User: The target is a DUF1311 domain-containing protein from Silanimonas sp.

Target sequence: MVRILVPLLLCAAFAPGSTSASDRQFTSCMHRAGGITLEMLNCIGQAQERAEARLATTLSKAIGSLSPSRHDSLGDAQRAWLAYRRAHCGFLADPEGGTSASLVSADCWLSLTQERVAFLDTLVDHSTVLLR

Starting minibinder: DDDDDEEIIEALEEIAESGDFEWRVHALFFRELARELRAIDDSEEFERRLVRLIAEYGRRLRGDKAELRRVFRRLRRKGMSPELEAVFADILA

The two are predicted to dock like this:
Amino acid sequence: MVRILVPLLLCAAFAPGSTSASDRQFTSCMHRAGGITLEMLNCIGQAQERAEARLATTLSKAIGSLSPSRHDSLGDAQRAWLAYRRAHCGFLADPEGGTSASLVSADCWLSLTQERVAFLDTLVDHSTVLLR
Amino acid sequence: DDDDDEEIIEALEEIAESGDFEWRVHALFFRELARELRAIDDSEEFERRLVRLIAEYGRRLRGDKAELRRVFRRLRRKGMSPELEAVFADILA
């Protein structure tokens, strides 16, 4: 029951910003897909393309916000995370799990990528822009 | 026609299992497309479904189409109908 109320509060908390336009685009696409597997995979794929672009940009900004002594450690963490995402979401793509396993795996790819972007954003120096 | 259809399905499965997709969601699309095509006995329906789904998938891509170009090159090496080839040419333009 608490989880039902949380989506409304999260929407209000994240309403301003570029990610809310991307979230609306994804949500509209999924509604048009109407539960059809190939259509939903297409929507998730488009959202993943946008998340990958944000991942690259945010990583670059995070590197620029950190002293050079932190760069190798962040790079190691990022490589480990990429390997984890591939292994974990690949595990969920059970060939014997039918179309639902494909959707679960695709959602895993998107969700993990968006979560990583959010984490990397905490490393970005926002001192010149306090309202990010 | 049936032998050609099976070769197309096998190519889609090989592409879905390859490492050509930097991120795997496109590979999952091609895996599910191959699964759907295997259920179609009629070659005319097979071709209509394949052409439509590839066209719809390609029109919705907004980013780099390098992965889709790799799919096209692999399917062209296996042989494809002029209609399917025209769809890829339009998507990749």

Advisor: All structures and binding outcomes here are computed predictions, with no experiments behind them.

User: What does the binder mutation Glu56Ile do? Glu56 lies in helix 3, near the target's like-charged Glu39.

Advisor: Predicted affinity is lower, and the mutant cannot be placed reliably on the target. Removing a repulsion might be expected to help, so the contacts leave this unexplained.

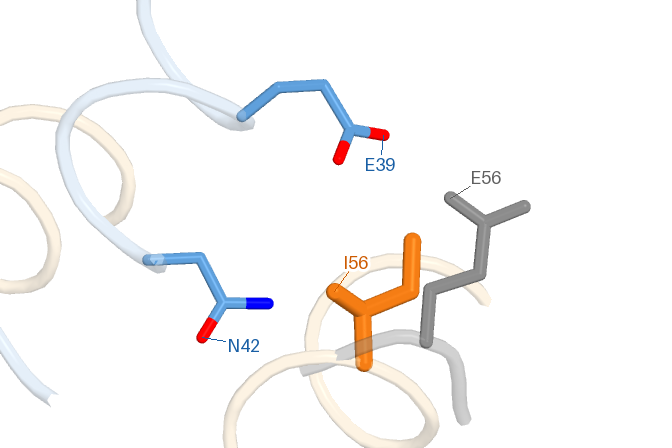
Glu56Ile overlaid on the parent's pose near Glu39 and Asn42, with the old side chain gray, the new one orange and target residues blue. The close-ups each come from a single predicted structure, whose polar contacts are dashed; the discussion ignores those that don't recur across predictions.

User: And Leu28Ile+Phe29Val, in helix 2? Leu28 rests against target Ser102, Ser105 and Ala106, and Phe29 against target Leu38.

Advisor: The pair is predicted to weaken binding, leaving the binding mode uncertain. Both replacements are beta-branched, which may suit the helix poorly, though their effects cannot be separated.

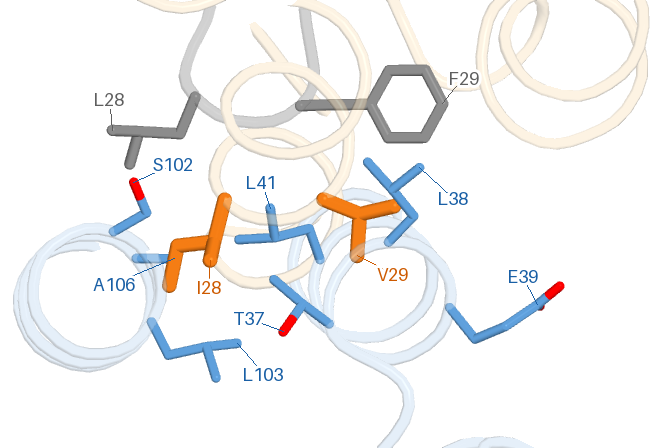
Leu28Ile+Phe29Val overlaid near target Leu38, Leu41, Ser102 and Ala106.

User: What about Glu32Arg? Glu32, also in helix 2, sits against target Thr37, Leu41, Thr99 and Ser102, hydrogen-bonding to that serine.

Advisor: Predicted affinity falls, and no dependable complex emerges. The site probably prefers a carboxylate that accepts hydrogen bonds to a longer, positively charged donor.

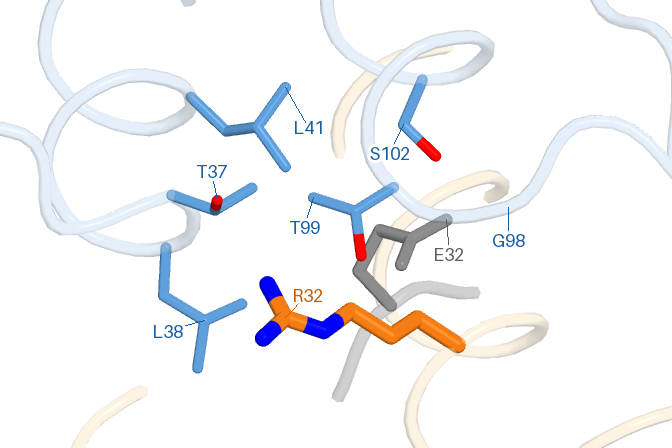
Glu32Arg among target Thr37, Leu41, Thr99 and Ser102.

User: Phe21Tyr+Glu32Ala changes that glutamate along with a loop residue that grazes target Arg86. How does it fare?

Advisor: It is predicted to weaken binding, with no clear placement. Alanine cannot make the side-chain hydrogen bond, a plausible cause, but the tyrosine may contribute.

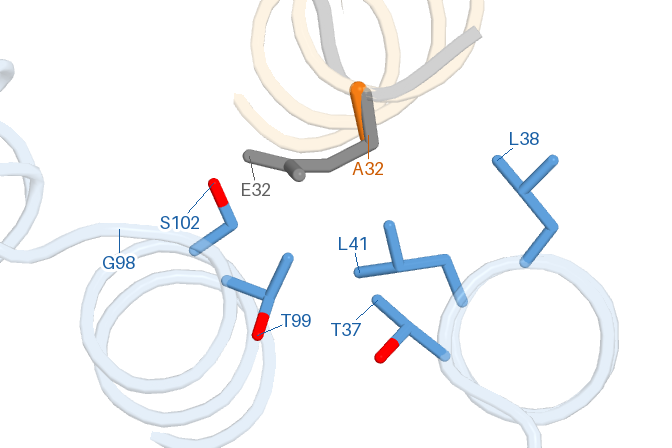
Glu32Ala overlaid near target Thr37, Leu41, Thr99 and Ser102.

User: What happens with Arg31Leu? From helix 2, Arg31 hydrogen-bonds to target Ser102 and the backbone of target Ala93.

Advisor: Predicted affinity is lower, and the docking becomes unreliable. Leucine likely fails to replace arginine's long reach and hydrogen-bond donors.

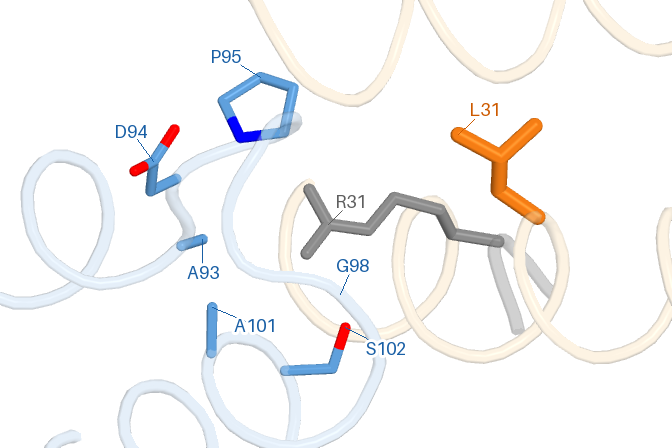
Arg31Leu overlaid near target Ala93, Asp94 and Ser102.

User: Consider Phe29His+Glu32Ala, which alters the ring on target Leu38 and the glutamate bonded to target Ser102.

Advisor: This mutant is predicted to bind more weakly, and its position is unresolved. A more polar ring beside leucine, the missing carboxylate, or both could be responsible.

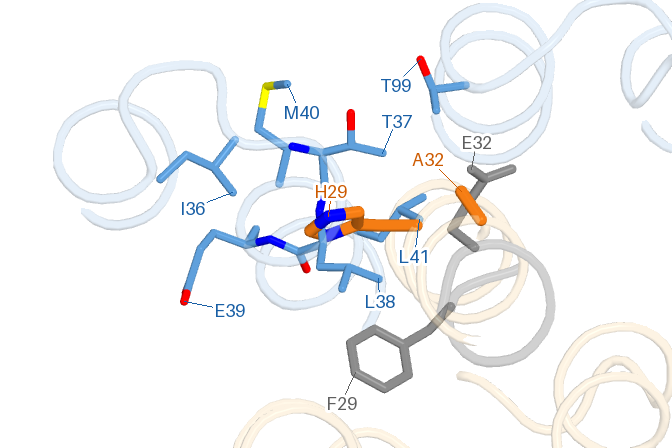
Phe29His+Glu32Ala overlaid near target Thr37, Leu38, Leu41 and Thr99.

User: And Glu22Leu+Glu32Tyr? Besides the glutamate at target Ser102, it replaces a loop residue whose backbone hydrogen-bonds to target Arg86.

Advisor: Predicted affinity drops, without a trustworthy arrangement. Tyrosine may fit the glutamate's site badly, although Glu22Leu could share the blame.

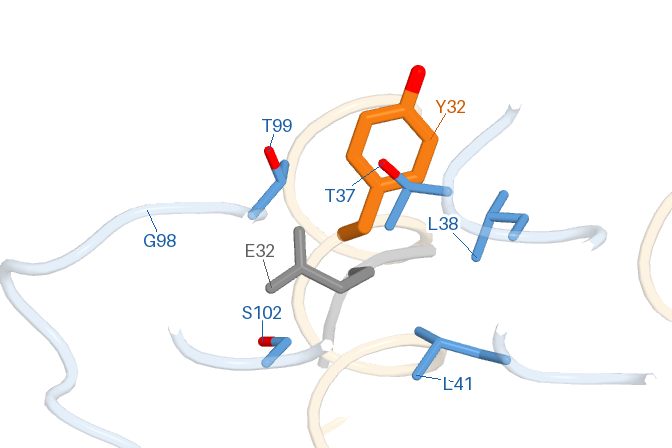
Glu32Tyr overlaid near target Thr37, Leu41, Thr99 and Ser102.

User: How about Trp23Phe+Arg24Pro? Trp23, in a loop, covers target Gly45, Gln48, Glu49, Glu52 and Trp109. Arg24 starts helix 2, against target Trp109 and near the like-charged target Arg86.

Advisor: These mutations are predicted to strengthen binding, and the mutant becomes the parent sequence. Phe23 keeps only target Glu52, and Pro24 lies on target Trp109, which binder Val25 no longer touches. Proline removes a repulsion and suits the start of a helix, which may explain the gain, but neither mutation appears alone.

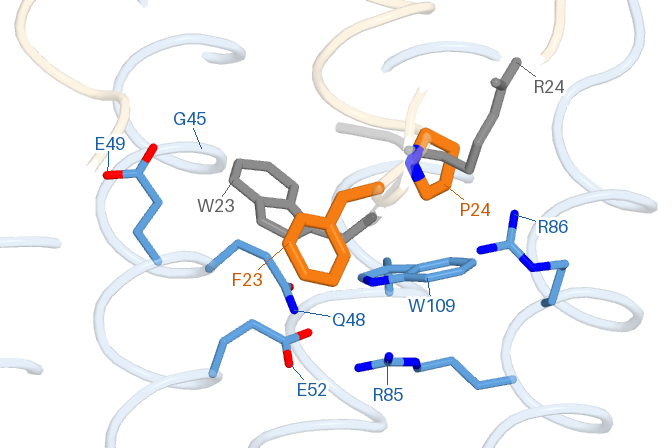
Trp23Phe+Arg24Pro near target Glu49, Glu52, Arg86 and Trp109.

User: What does Glu22Asp+Arg31Thr do? In this parent, Glu22 brushes target Arg86 and Trp109, while Arg31 hydrogen-bonds to target Ser102.

Advisor: Predicted affinity is lower. Neither new residue holds a lasting contact, and binder Leu28 loses target Ser105. Both side chains are shorter, so either may fall out of reach.

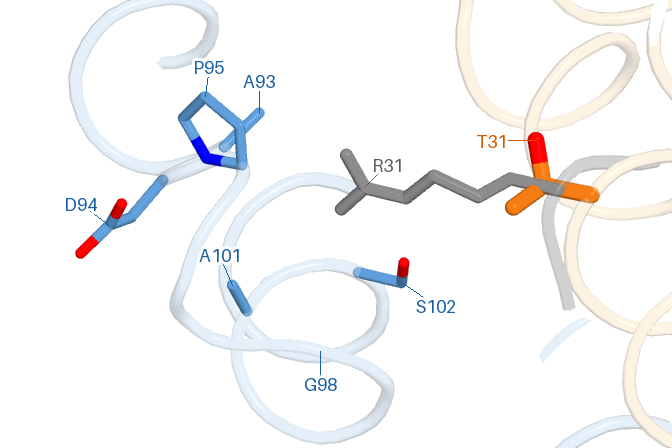
Arg31Thr near target Ala93, Asp94 and Ser102.

User: And His26Gly? His26, in helix 2, now only skims target Glu49.

Advisor: It is predicted to weaken binding. Glycine makes no persistent contact, and its flexibility may also loosen the main binding helix.

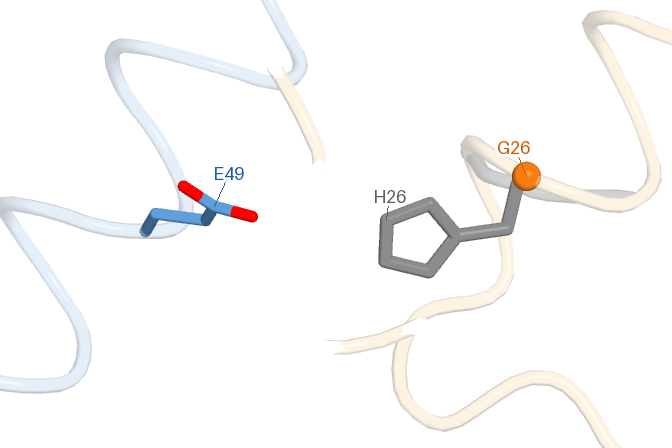
His26Gly near target Glu49.

User: What about Leu33Phe+Arg52Thr? Leu33 in helix 2 touches target Leu38, and Arg52 in helix 3 forms a salt bridge with target Glu39.

Advisor: Predicted affinity goes down. Phe33 still meets target Leu38, but Thr52 has no stable partner. Binder Phe29 also loses target Asn42, and binder Arg60 loses target Gln46. The broken salt bridge is a possible cause, as is the bulkier ring.

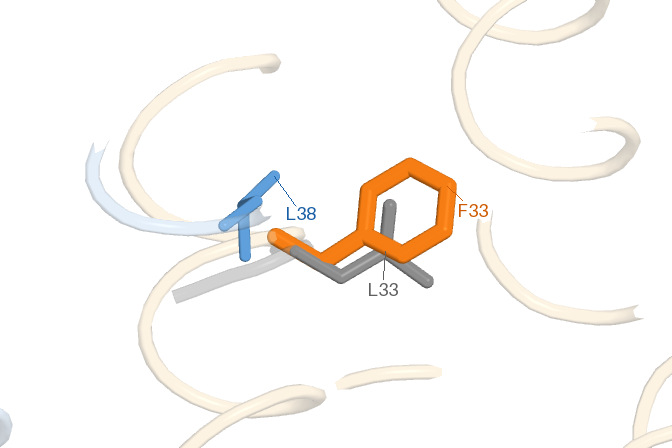
Leu33Phe beside target Leu38.

User: How does Glu22Ile fare, given Glu22's faint contact with target Arg86 and Trp109?

Advisor: Binding is predicted to weaken. Ile22 makes no regular contact. Binder Val25 and His26 gain packing with target Gln48 and Glu49, while binder Glu32, Leu33 and Arg60 lose target Thr37, Leu38 and Asn42, respectively. This suggests that the loop residue influences how the whole binder sits.

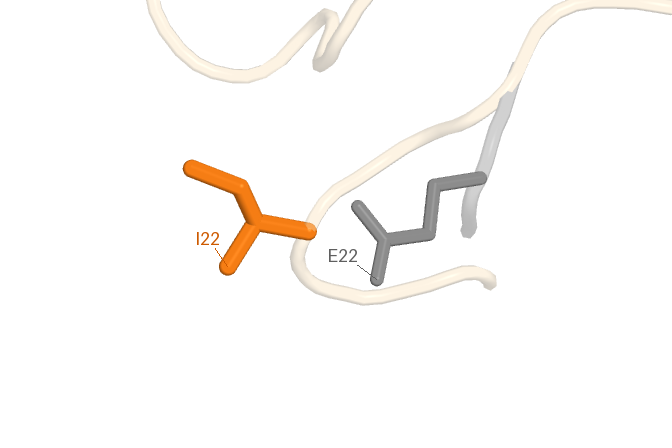
Glu22Ile, with the parent overlaid on the new pose and no target residue close enough to draw.

User: What about Tyr57Phe? Tyr57, in helix 3, just reaches target Asn42.

Advisor: Predicted affinity is higher, making this the new parent sequence. Phe57 settles against target Leu38, Glu39 and Asn42, although binder Phe29 and Arg60 lose target Asn42 and binder Leu33 loses target Leu38. Without a hydroxyl to bury, the ring can probably sit closer.

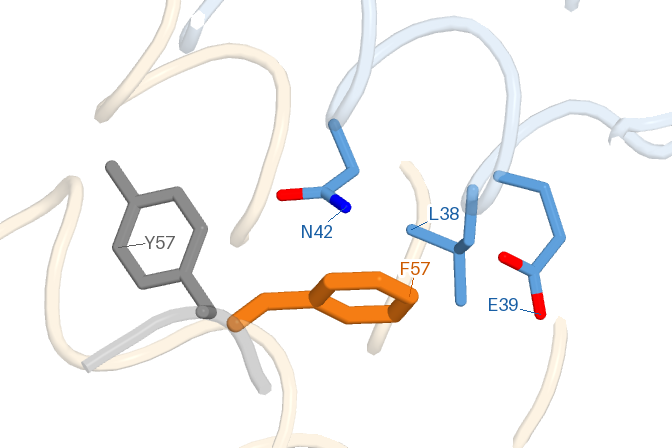
Tyr57Phe beside target Leu38, Glu39 and Asn42.

User: And Arg31Gln? Here Arg31 hydrogen-bonds to the backbone of target Ala93.

Advisor: Predicted affinity is far lower, with no convincing bound arrangement. Glutamine can donate hydrogen bonds, but it is uncharged and perhaps too short to reach that target loop.

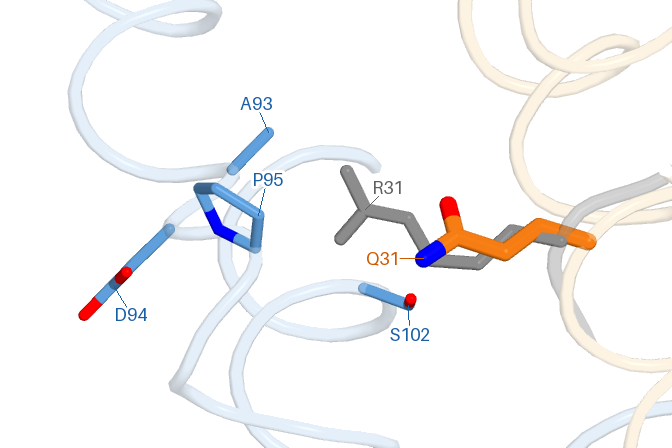
Arg31Gln near target Ala93, Asp94, Pro95 and Ser102.

User: What does Val71Leu do? Val71 is in helix 4, with no consistent target contact.

Advisor: It is predicted to weaken binding sharply. Leu71 also stays off the target, while binder Val25 gains target Leu41 and binder Glu22 loses its backbone bond to target Arg86. Those shifts hardly explain so large a drop; the binder's own packing may be disturbed.

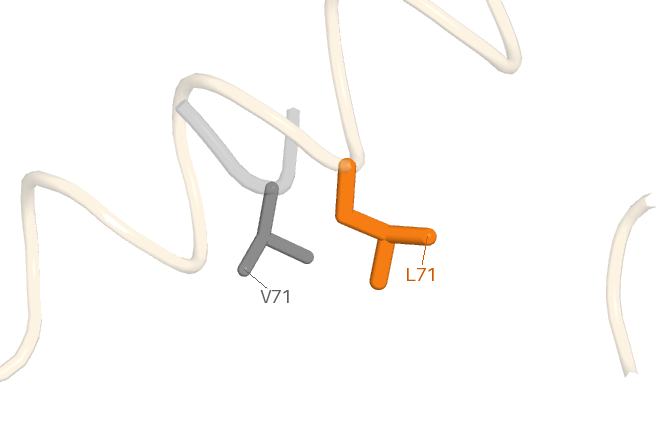
Val71Leu, with the parent overlaid on the new pose and no target residue close enough to draw.

User: And Gly63Lys, at a loop position with no lasting hold on the target?

Advisor: Predicted affinity is essentially unchanged, so the parent sequence stays. Lys63 only grazes target Glu49, and binder Glu22 loses its backbone bond to target Arg86. Such a loose pairing of opposite charges probably adds little.

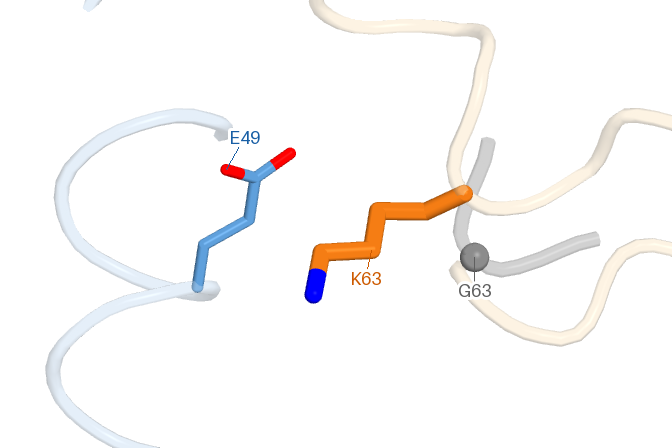
Gly63Lys near target Glu49.

User: What about Arg31Ser, replacing the arginine bonded to the backbone of target Ala93?

Advisor: Predicted affinity falls steeply, and the binder's placement is doubtful. Like the other replacements here, serine lacks arginine's length and charge, so polarity alone seems insufficient.

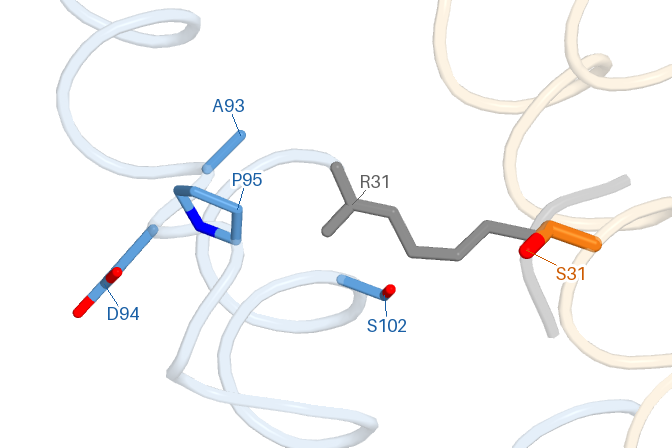
Arg31Ser near target Ala93, Asp94, Pro95 and Ser102.

User: How does Leu61Asn fare? Leu61 is in the loop after helix 3 and does not regularly touch the target.

Advisor: It is predicted to strengthen binding greatly and becomes the parent sequence. Asn61 hydrogen-bonds to target Asn42. Binder Phe23 gains target Gln48 and Glu49, and binder Val25 gains target Leu41. Meanwhile, binder Phe57 loses target Leu38 and Glu39, and binder Glu22 loses its backbone bond to target Arg86. The amide likely anchors this loop on a polar patch that leucine could not use.

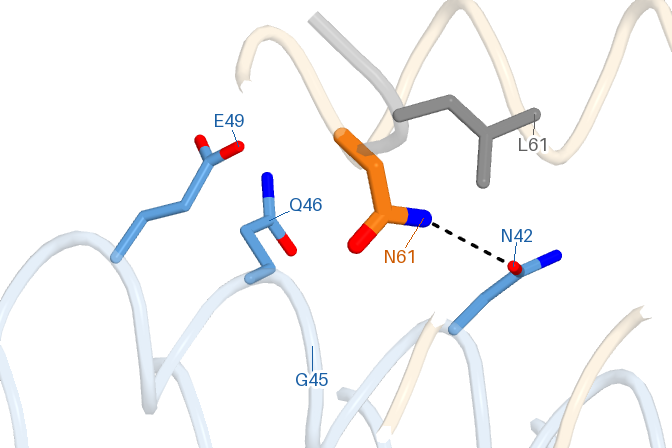
Leu61Asn near target Asn42, Gly45, Gln46 and Glu49, with the parent overlaid on the new pose.

User: Which design is best overall, and what does this target want?

Advisor: The best carries Trp23Phe+Arg24Pro+Tyr57Phe+Leu61Asn. Its interface is confidently modelled, and its predicted affinity is far higher than the starting design's.

Best sequence: DDDDDEEIIEALEEIAESGDFEFPVHALFFRELARELRAIDDSEEFERRLVRLIAEFGRRNRGDKAELRRVFRRLRRKGMSPELEAVFADILA

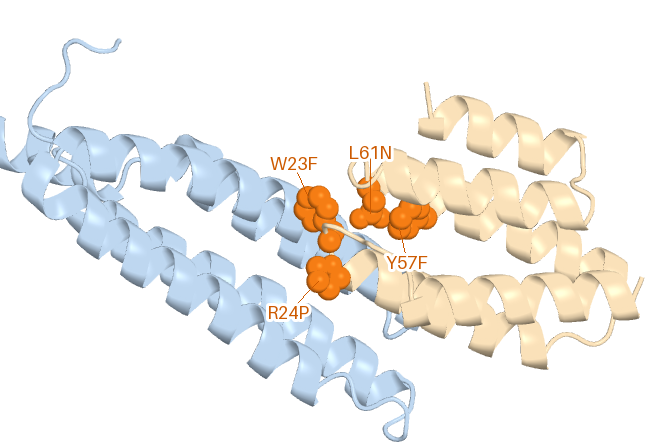
The final complex, with the target pale blue, the binder pale orange and side chains changed from the start as orange spheres.

The predictions favor a hydrophobic face on binder helix 2: Val25 against target Leu41, Ile44, Gly45 and Ala106, Leu28 against target Ser102, Ser105 and Ala106, and Phe29 and Leu33 against target Leu38. Beside it they favor the long, charged binder residues Arg31, reaching the backbone of target Ala93, and Glu32, hydrogen-bonding to target Thr99 and Ser102.

At the edges, they favor binder Phe23 with Pro24, near target Glu52 and Trp109, phenylalanine over tyrosine at binder position 57, and an amide at binder position 61 to pair with target Asn42. The backbone of binder Arg62 and Gly63 adds hydrogen bonds to target Glu49.

They disfavor replacing binder Arg31 or Glu32, placing glycine at binder position 26, and putting isoleucine in place of binder Glu22 or Glu56. Even away from the interface, they favor keeping binder Val71 over the larger leucine.